Tuning a minibinder against a DUF4351 domain

The binder covers a helical surface of a DUF4351 domain-containing protein from Actinomycetes, where a patch of leucine, alanine and phenylalanine side chains is bordered by arginines and aspartates. The binder, 94 residues long, meets this surface mainly through its third and fifth helices. All structures and effects described here are computed predictions, and none has been checked by experiment.

Target sequence: MTVDLSFFRSETSQRLRAEGRVEGRVQTLIDAILRSLRARGIEVSQEARQRIESCRELDTLDAWFDRSLTASSITEIFDKEG

Starting binder sequence: SEKEKAEKRYRQILDRLFELMEKNRELLEKNEELRELKLLVIILLLDVIENREEIGKDFVKEMIDKIKKAFKKIPIFKDENFEKFLDEIKKRLN

In silico complex, binder last:
């Protein structure tokens, strides 16, 4: 029986690279949210900034970024729309 | 022989598994690459906006128009909220 296990180790390495790419997207989304709000003149308290900067969930950050493009206040970004 | 048949079957199954793993890897990379491209374009525009006093408002407007046109042509990049954001920024430049 000949099984090439080196392919599975390569896949594991690629999965770790994908996890690093996810972290890069998290940081980029945080940056995009804060800079979009600043460009639109939306006031961001220190507490709100810390909440955004500490978030590590891509789905949540994606939703916050989408809202940051049109929201009139920071509370509209965090609100849970049903 | 039975041994040779089993070995052939194992190789065929393993080859199929490797093929599926490679296809899934490519799909994941393409999906993340497309998302990263969109974010990079947005970050570039935000940099241009923040440097508007050195670069000039006309260049910022040019970049906004180019991005808006490109996002309309690429279905995965269509984003009504982003288009509204771009229109708002253009108005604020005046």
């Amino acid at each position: 029986m000949t099984v090439d296990l080196s392919f599975f180790r390569s896949e594991t390495s690629q999965r770790l690279r994908a996890e690093g790419r996810v972290e890069g997207r998290v940081q980029t989304l945080i940056d995009a949210i804060l800079r979009s709000l600043r460009a639109r003149g939306i006031e961001v308290s220190q507490e709100a900034r810390q909440r955004i900067e500490s978030c590590r969930e891509l789905d949540t950050l994606d939703a916050w970024f989408d809202r940051s493009l049109t929201a009139s206040s920071i509370t509209e970004i965090f609100d849970k729309e049903g | 022989s039975e041994k040779e048949k089993a070995e052939k079957r194992y190789r065929q199954i393993l080859d199929r598994l490797f093929e599926l793993m490679e296809k899934n890897r490519e799909l994941l990379e393409k999906n993340e690459e497309l998302r990263e491209l969109k974010l990079l374009v947005i970050i570039l525009l935000l940099d241009v906006i923040e440097n508007r006093e050195e670069i000039g408002k006309d260049f910022v407007k040019e970049m906004i128009d180019k991005i808006k046109k490109a996002f309309k042509k690429i279905p995965i990049f269509k984003d009504e909220n982003f288009e509204k954001f771009l229109d708002e920024i253009k108005k604020r430049l005046n």

Every substitution is made in the binder, and residues belong to the binder unless assigned to the target. Each variant is compared with the working design, the best one up to that point.

1. Met21→Phe + Glu50→Arg + Arg92→Tyr is expected to reduce affinity, and the complex cannot be modelled reliably. In the working design, Glu50 on helix 3 pairs with target Arg35 and Arg38, and Arg92 on helix 5 hydrogen-bonds to the backbone of target Arg40. Charge reversal beside two arginines is a plausible cause, but the other substitutions may contribute.

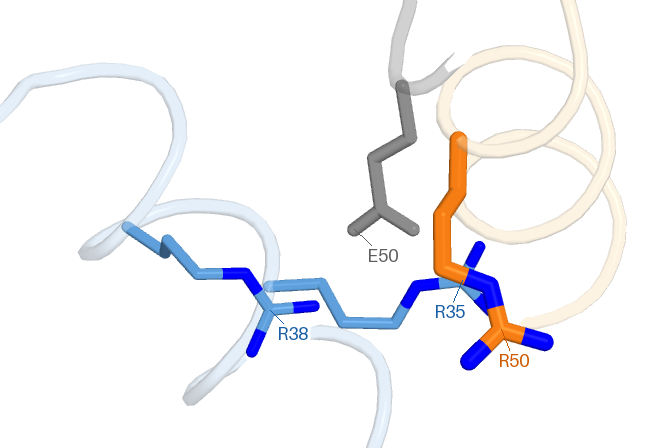
Glu50→Arg overlaid near target Arg35 and Arg38, with the old side chain gray, the new one orange and target residues blue. Throughout, dashed lines are the polar contacts of just the one model drawn; the text counts only contacts that most of the models share.

2. Phe18→Ile + Leu39→Lys + Ile43→Phe leaves predicted affinity about the same. On helix 3, position 39 trades packing against target Thr28 and Leu29 for a salt bridge to target Asp62, while Phe43 keeps the isoleucine's partners. Position 18 stays off the interface. The binder shifts, and salt bridges lost at Glu36 and Glu50 may offset the new one.

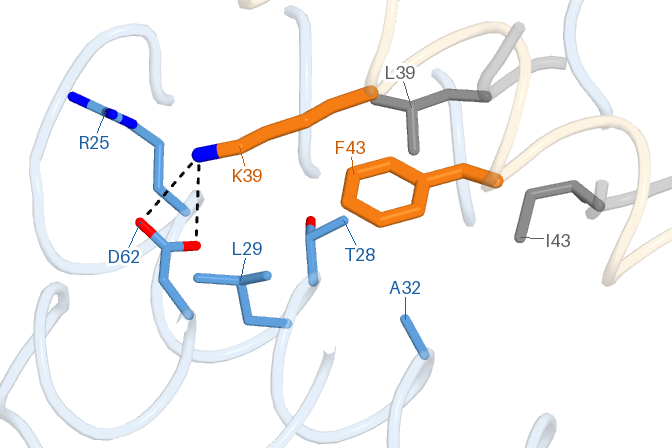
Ile43→Phe and Leu39→Lys with target Arg25, Thr28, Leu29, Ala32 and Asp62.

3. Leu46→Met is level with the working design by the score. This helix 3 residue still lies against target Arg35 and now also reaches target Ser36, while the repositioned binder pairs Glu33 with target Arg21. A flexible hydrophobic chain seems to fit without adding any advantage.

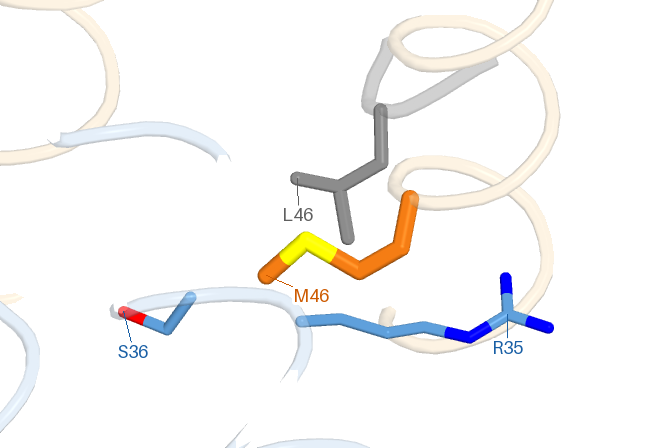
Leu46→Met beside target Arg35 and Ser36.

4. Phe18→Ile + Leu39→Lys + Phe85→Tyr is inferior by the score, with no dependable binding arrangement. Phe85, on helix 5, normally rests against target Ser36, Arg40 and Leu69, where an added hydroxyl might be hard to accommodate. The other two substitutions were tolerated in variant 2, but alongside Phe43, so tyrosine is only a suspect.

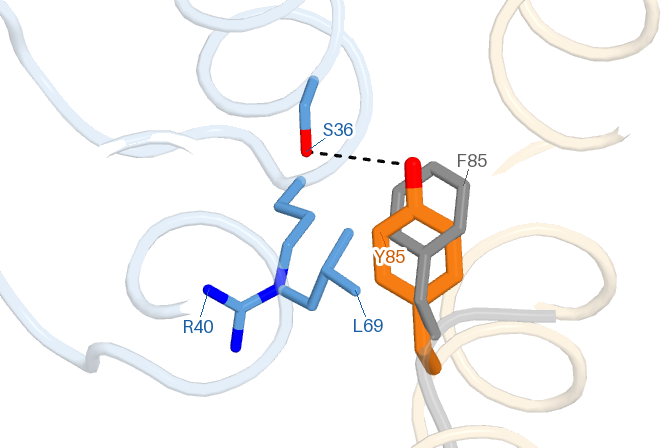
Phe85→Tyr among target Ser36, Arg40 and Leu69.

5. With Phe18→Leu + Leu44→Phe + Ile89→Met, affinity is expected to change little. Phe44 on helix 3 finds a new partner in target Phe7, and Met89 on helix 5 extends its reach from target Ala39 to target Arg40. Leu18 remains uninvolved. More contact does not automatically make a better design.

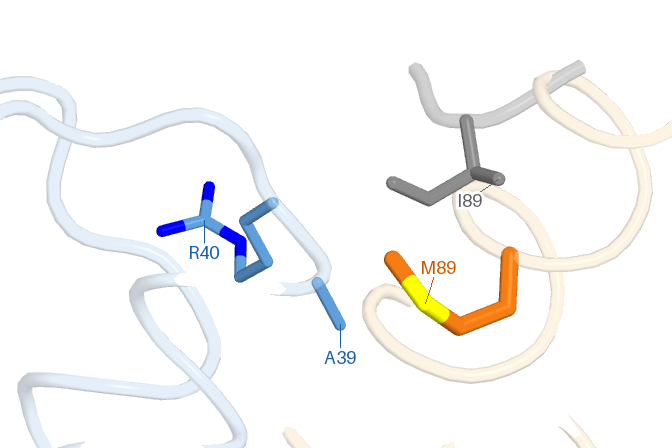
Ile89→Met next to target Ala39 and Arg40.

6. Arg11→His + Phe82→Leu + Glu88→Met makes no clear difference to the score. On helix 5, Leu82 preserves the contact with target Leu69, and Met88 lies along target Arg40 without the glutamate's salt bridge. His11 is outside the interface. Nonpolar contact with the arginine's long stem may partly replace the charge pair.

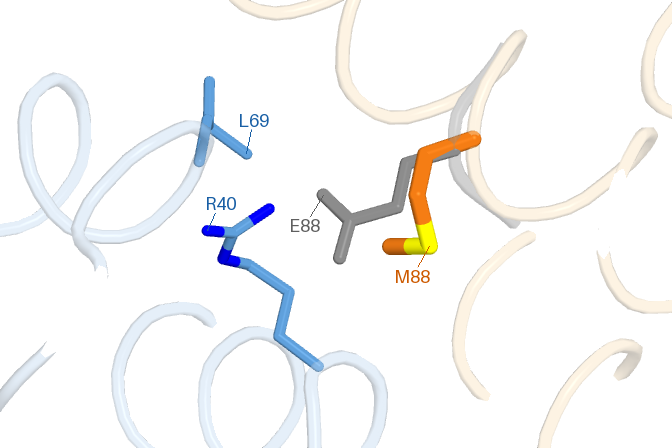
Glu88→Met with target Arg40 and Leu69.

7. Ile42→Thr + Ile43→Val + Asp47→Gln, all on helix 3, is predicted to be neutral. Thr42 still meets target Phe65, the shorter Val43 keeps target Ala32 but loses target Thr28, and Gln47 touches target Arg35 without a salt bridge. Several helix 5 contacts also disappear, so the contacts alone do not explain the tolerance.

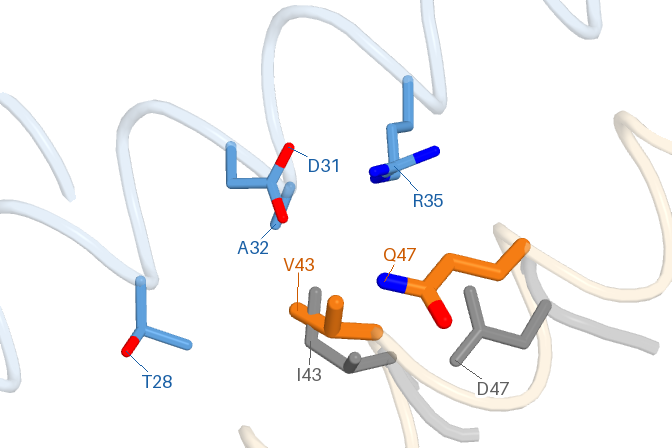
Ile43→Val and Asp47→Gln facing target Thr28, Asp31, Ala32 and Arg35.

8. Glu32→Met has little effect on expected affinity. The glutamate on helix 3 touches target Arg21 and pairs with target Arg25, whereas methionine engages neither. This salt bridge appears dispensable, perhaps because water competes well for charges at the edge of an interface.

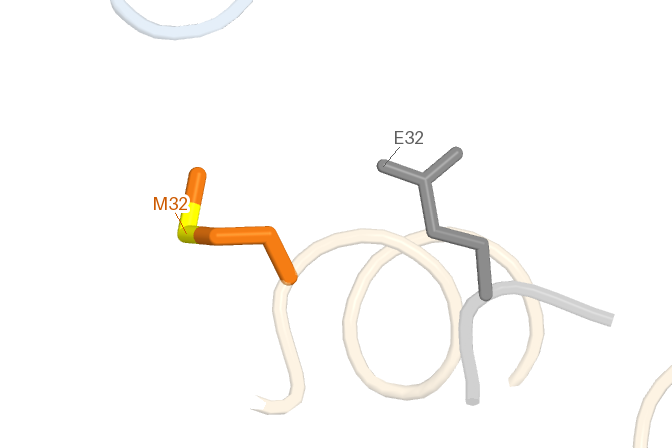
Glu32→Met, with no target residue near enough to be drawn.

9. Leu14→Phe + Glu36→Ser + Leu46→Lys is expected to reduce affinity, leaving the binder's placement uncertain. On helix 3, serine removes the charge that paired with target Arg21, and lysine brings a positive charge to a site touching target Arg35. Either could hurt, as could extra bulk at position 14 on helix 1.

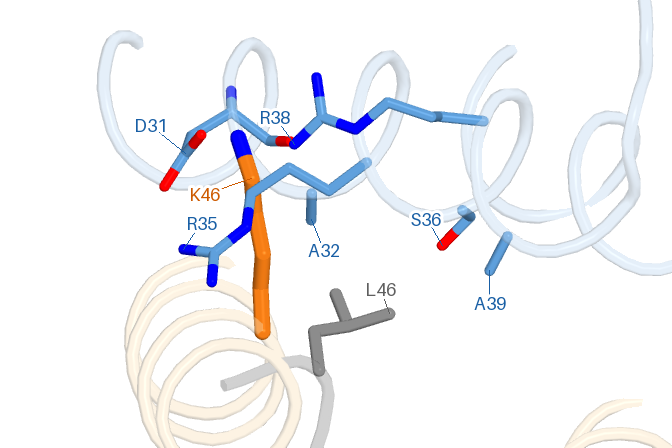
Leu46→Lys overlaid near target Asp31, Ala32, Arg35, Ser36, Arg38 and Ala39.

10. Asn81→Asp scores much like the working design. This helix 5 position loses its hydrogen bond to target Asp66, as aspartate lacks the amide donor, but stays against target Leu69 and Thr70. The hydrogen bond seems to contribute little.

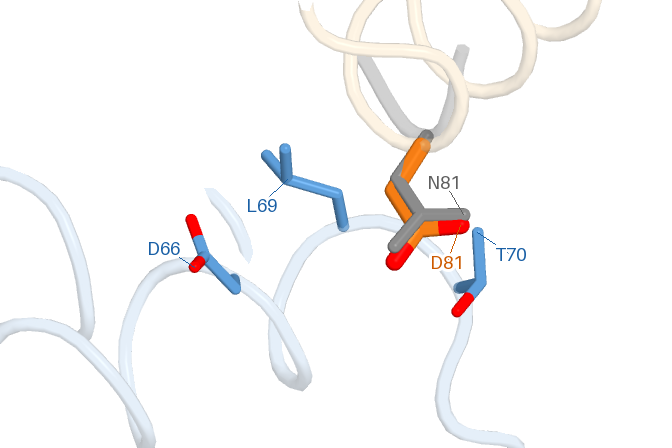
Asn81→Asp beside target Asp66, Leu69 and Thr70.

11. Glu22→Asn + Phe85→Val is inferior by the score and yields no trustworthy model of the complex. Glu22, on helix 1, has no lasting target contact to lose. Valine is therefore the likelier cause, being probably too short to span target Ser36, Arg40 and Leu69 as the ring does.

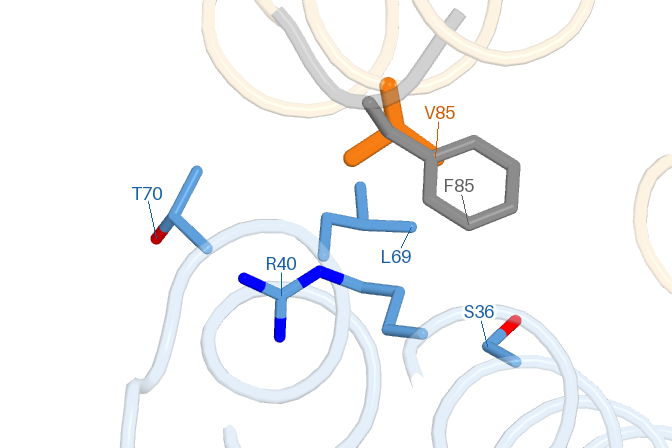
Phe85→Val overlaid among target Ser36, Arg40, Leu69 and Thr70.

12. Predicted affinity falls with Met21→Phe + Glu50→Arg + Phe85→Leu, and the docking is unresolved. The variant again sets an arginine opposite target Arg35 and Arg38, and also removes the helix 5 ring. Because it shares two substitutions with variant 1, it says little about leucine itself.

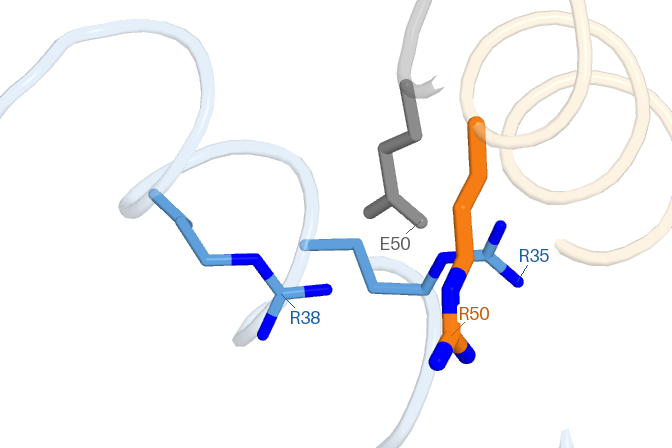
Glu50→Arg overlaid opposite target Arg35 and Arg38.

13. Leu40→Phe is expected to enhance affinity and becomes the working design. The leucine on helix 3 has no consistent partner, whereas the larger ring reaches target Thr12. The binder also resettles, bringing Ile13 against target Leu5. The gain may come from drawing the target's N-terminal region into the interface.

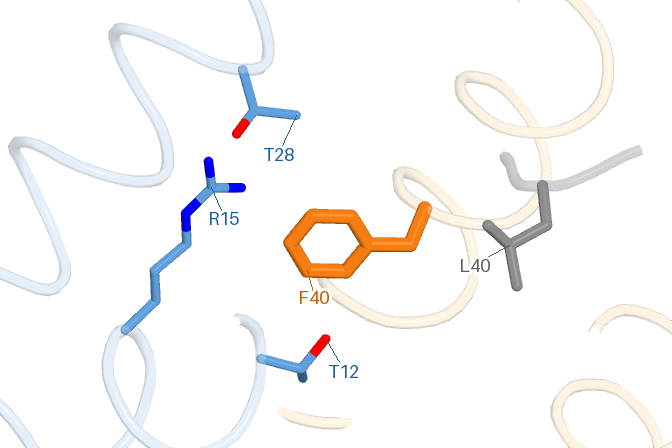
Leu40→Phe with target Thr12, Arg15 and Thr28.

14. Arg16→Lys + Leu39→Lys + Asp47→Glu is inferior by the score. Lys39 again exchanges hydrophobic packing for a bridge to target Asp62, and Glu47 touches target Arg35 without pairing with it. On helix 1, position 16 no longer sits near the like charge of target Arg9. That relief may be outweighed by the lost packing, which extends to Ile13, Leu44 and Phe85.

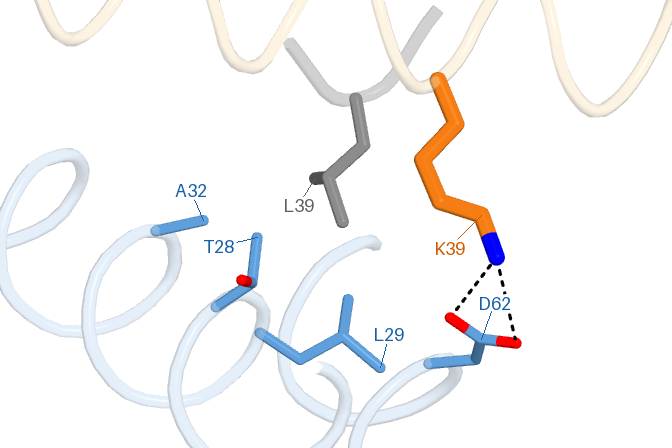
Leu39→Lys near target Thr28, Leu29, Ala32 and Asp62.

15. Asn81→Glu + Ile89→Gln, both on helix 5, is expected to reduce affinity, and no reliable binding mode emerges. Glutamate replaces a hydrogen-bond donor near target Asp66, while glutamine puts a polar amide where isoleucine covered target Ala39. This variant cannot separate the two effects.

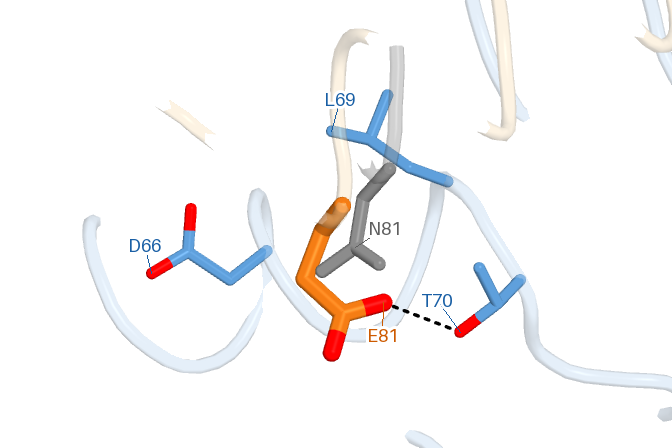
Asn81→Glu near target Asp66, Leu69 and Thr70.

16. Leu20→Lys + Leu37→Val + Asn81→Glu is far superior by the score, and all three are carried forward. Lys20 on helix 1 and Val37 on helix 3 newly touch target Phe7 and Phe8, respectively, while Glu81 retains only target Thr70. As the binder shifts, its Arg35 and Lys38 pair with target Asp62 and Asp66, and Leu39 reaches target Phe65, though Ile13 and Ile43 lose contacts. The better charge matching may explain the gain, which cannot be assigned to one substitution. Glu81's presence here also makes Gln89 the stronger suspect in variant 15.

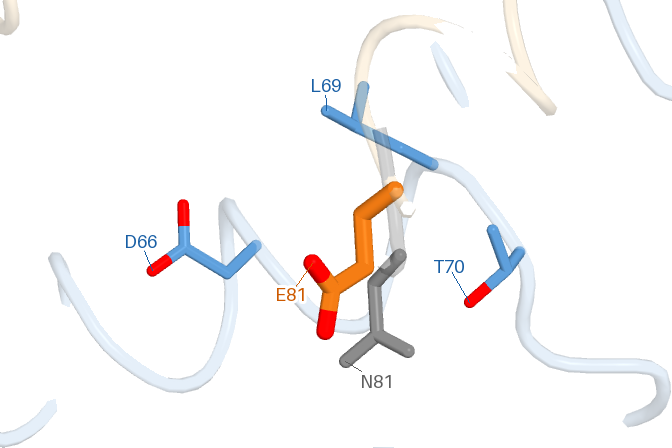
Asn81→Glu with target Asp66, Leu69 and Thr70.

17. Glu36→Gly + Ile42→Leu, both on helix 3, is expected to reduce affinity. Glu36 only grazes target Arg25, but glycine tends to destabilize helices. Leu42 keeps target Phe65 and loses target Leu69. New contacts appear elsewhere as the binder moves, yet they apparently fail to offset the losses, which include the bridge from Lys38 to target Asp66.

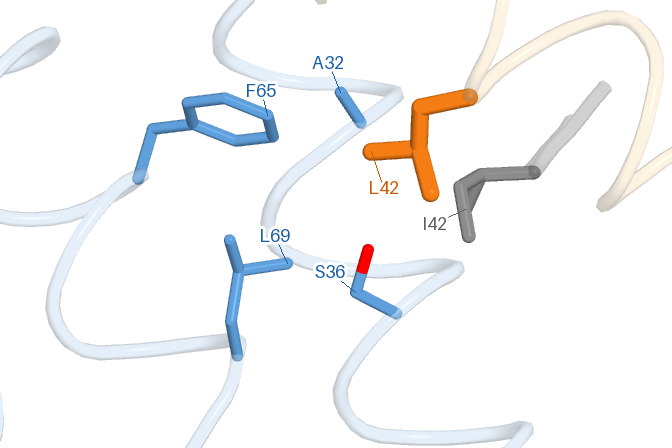
Ile42→Leu among target Ala32, Ser36, Phe65 and Leu69.

18. Lys30→Asn + Glu33→Gly is superior by the score, and both join the working design. Position 30 lies in a loop and does not engage the target, while position 33, early in helix 3, merely loses a faint touch with target Leu5. Contacts do not explain the gain, although both new residues are common in turns and might ease the local backbone.

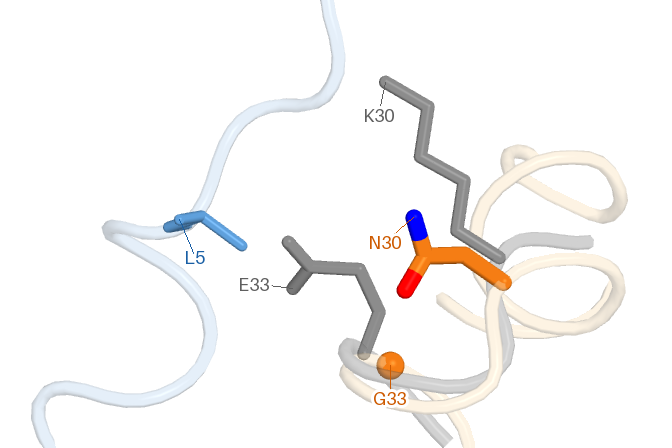
Glu33→Gly and Lys30→Asn with target Leu5.

19. Leu46→Trp is expected to reduce affinity sharply. The large ring on helix 3 keeps target Arg35 and adds target Ala39, but the binder is displaced. Salt bridges from Lys38 to target Asp66 and from Asp47 to target Arg35 break, and the binder's Arg35 approaches the like charge of target Arg25. Since methionine was tolerated earlier, rigid bulk is the likely problem.

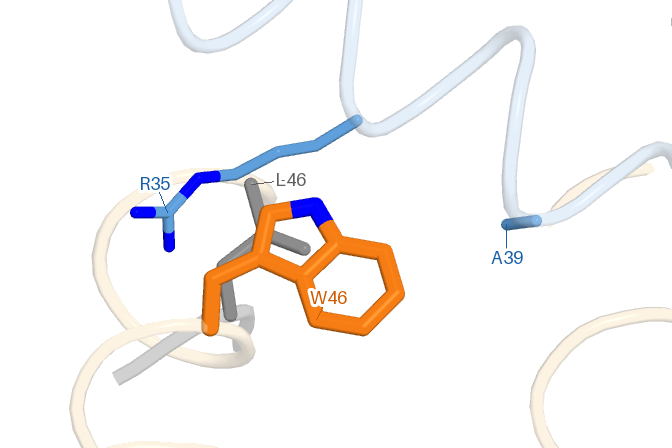
Leu46→Trp against target Arg35 and Ala39.

The best design overall is variant 18, which carries Leu20→Lys + Lys30→Asn + Glu33→Gly + Leu37→Val + Leu40→Phe + Asn81→Glu. It is far superior to the start by the score, and its interface is predicted with confidence.

Final binder sequence: SEKEKAEKRYRQILDRLFEKMEKNRELLENNEGLREVKLFVIILLLDVIENREEIGKDFVKEMIDKIKKAFKKIPIFKDEEFEKFLDEIKKRLN

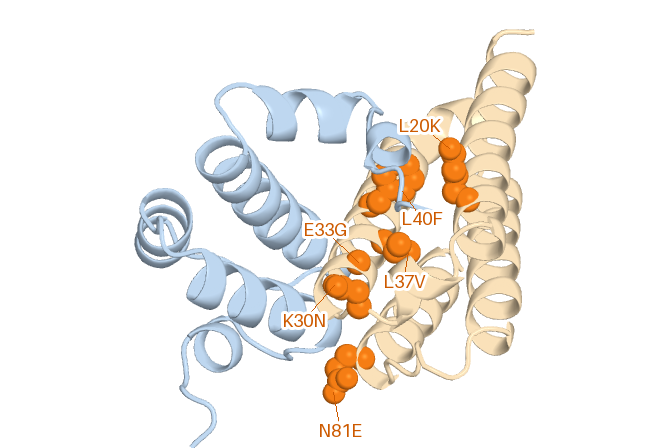
The final complex, with the target pale blue, the binder pale orange and side chains that differ from the start as orange spheres.

The predictions favor a hydrophobic center spread over two helices. On helix 3, Leu39 and Ile42 cover target Thr28, Leu29 and Phe65, and position 46 suits a leucine or methionine against target Arg35. On helix 5, Phe85 lies against target Arg40 and Leu69, and nonpolar Ile89 covers target Ala39.

Around that center, they favor complementary charges. The binder's Arg35 and Lys38 face target Asp62 and Asp66, Asp47 and Glu50 face target Arg35, and Glu36 faces target Arg25. Glu88 and Arg92 hold target Arg40, while Glu81 and Lys84 rest on target Thr70. The substitutions at 20, 30, 33, 37 and 40 accompany predicted gains without being among the final interface's main contacts, so they may act through the binder's shape or seating.

The clearest thing to avoid is tryptophan at 46. On the weaker evidence of combined substitutions, the predictions also disfavor positive charge at 46 or 50, a polar residue at 89, removing the acid at 36 and replacing Phe85.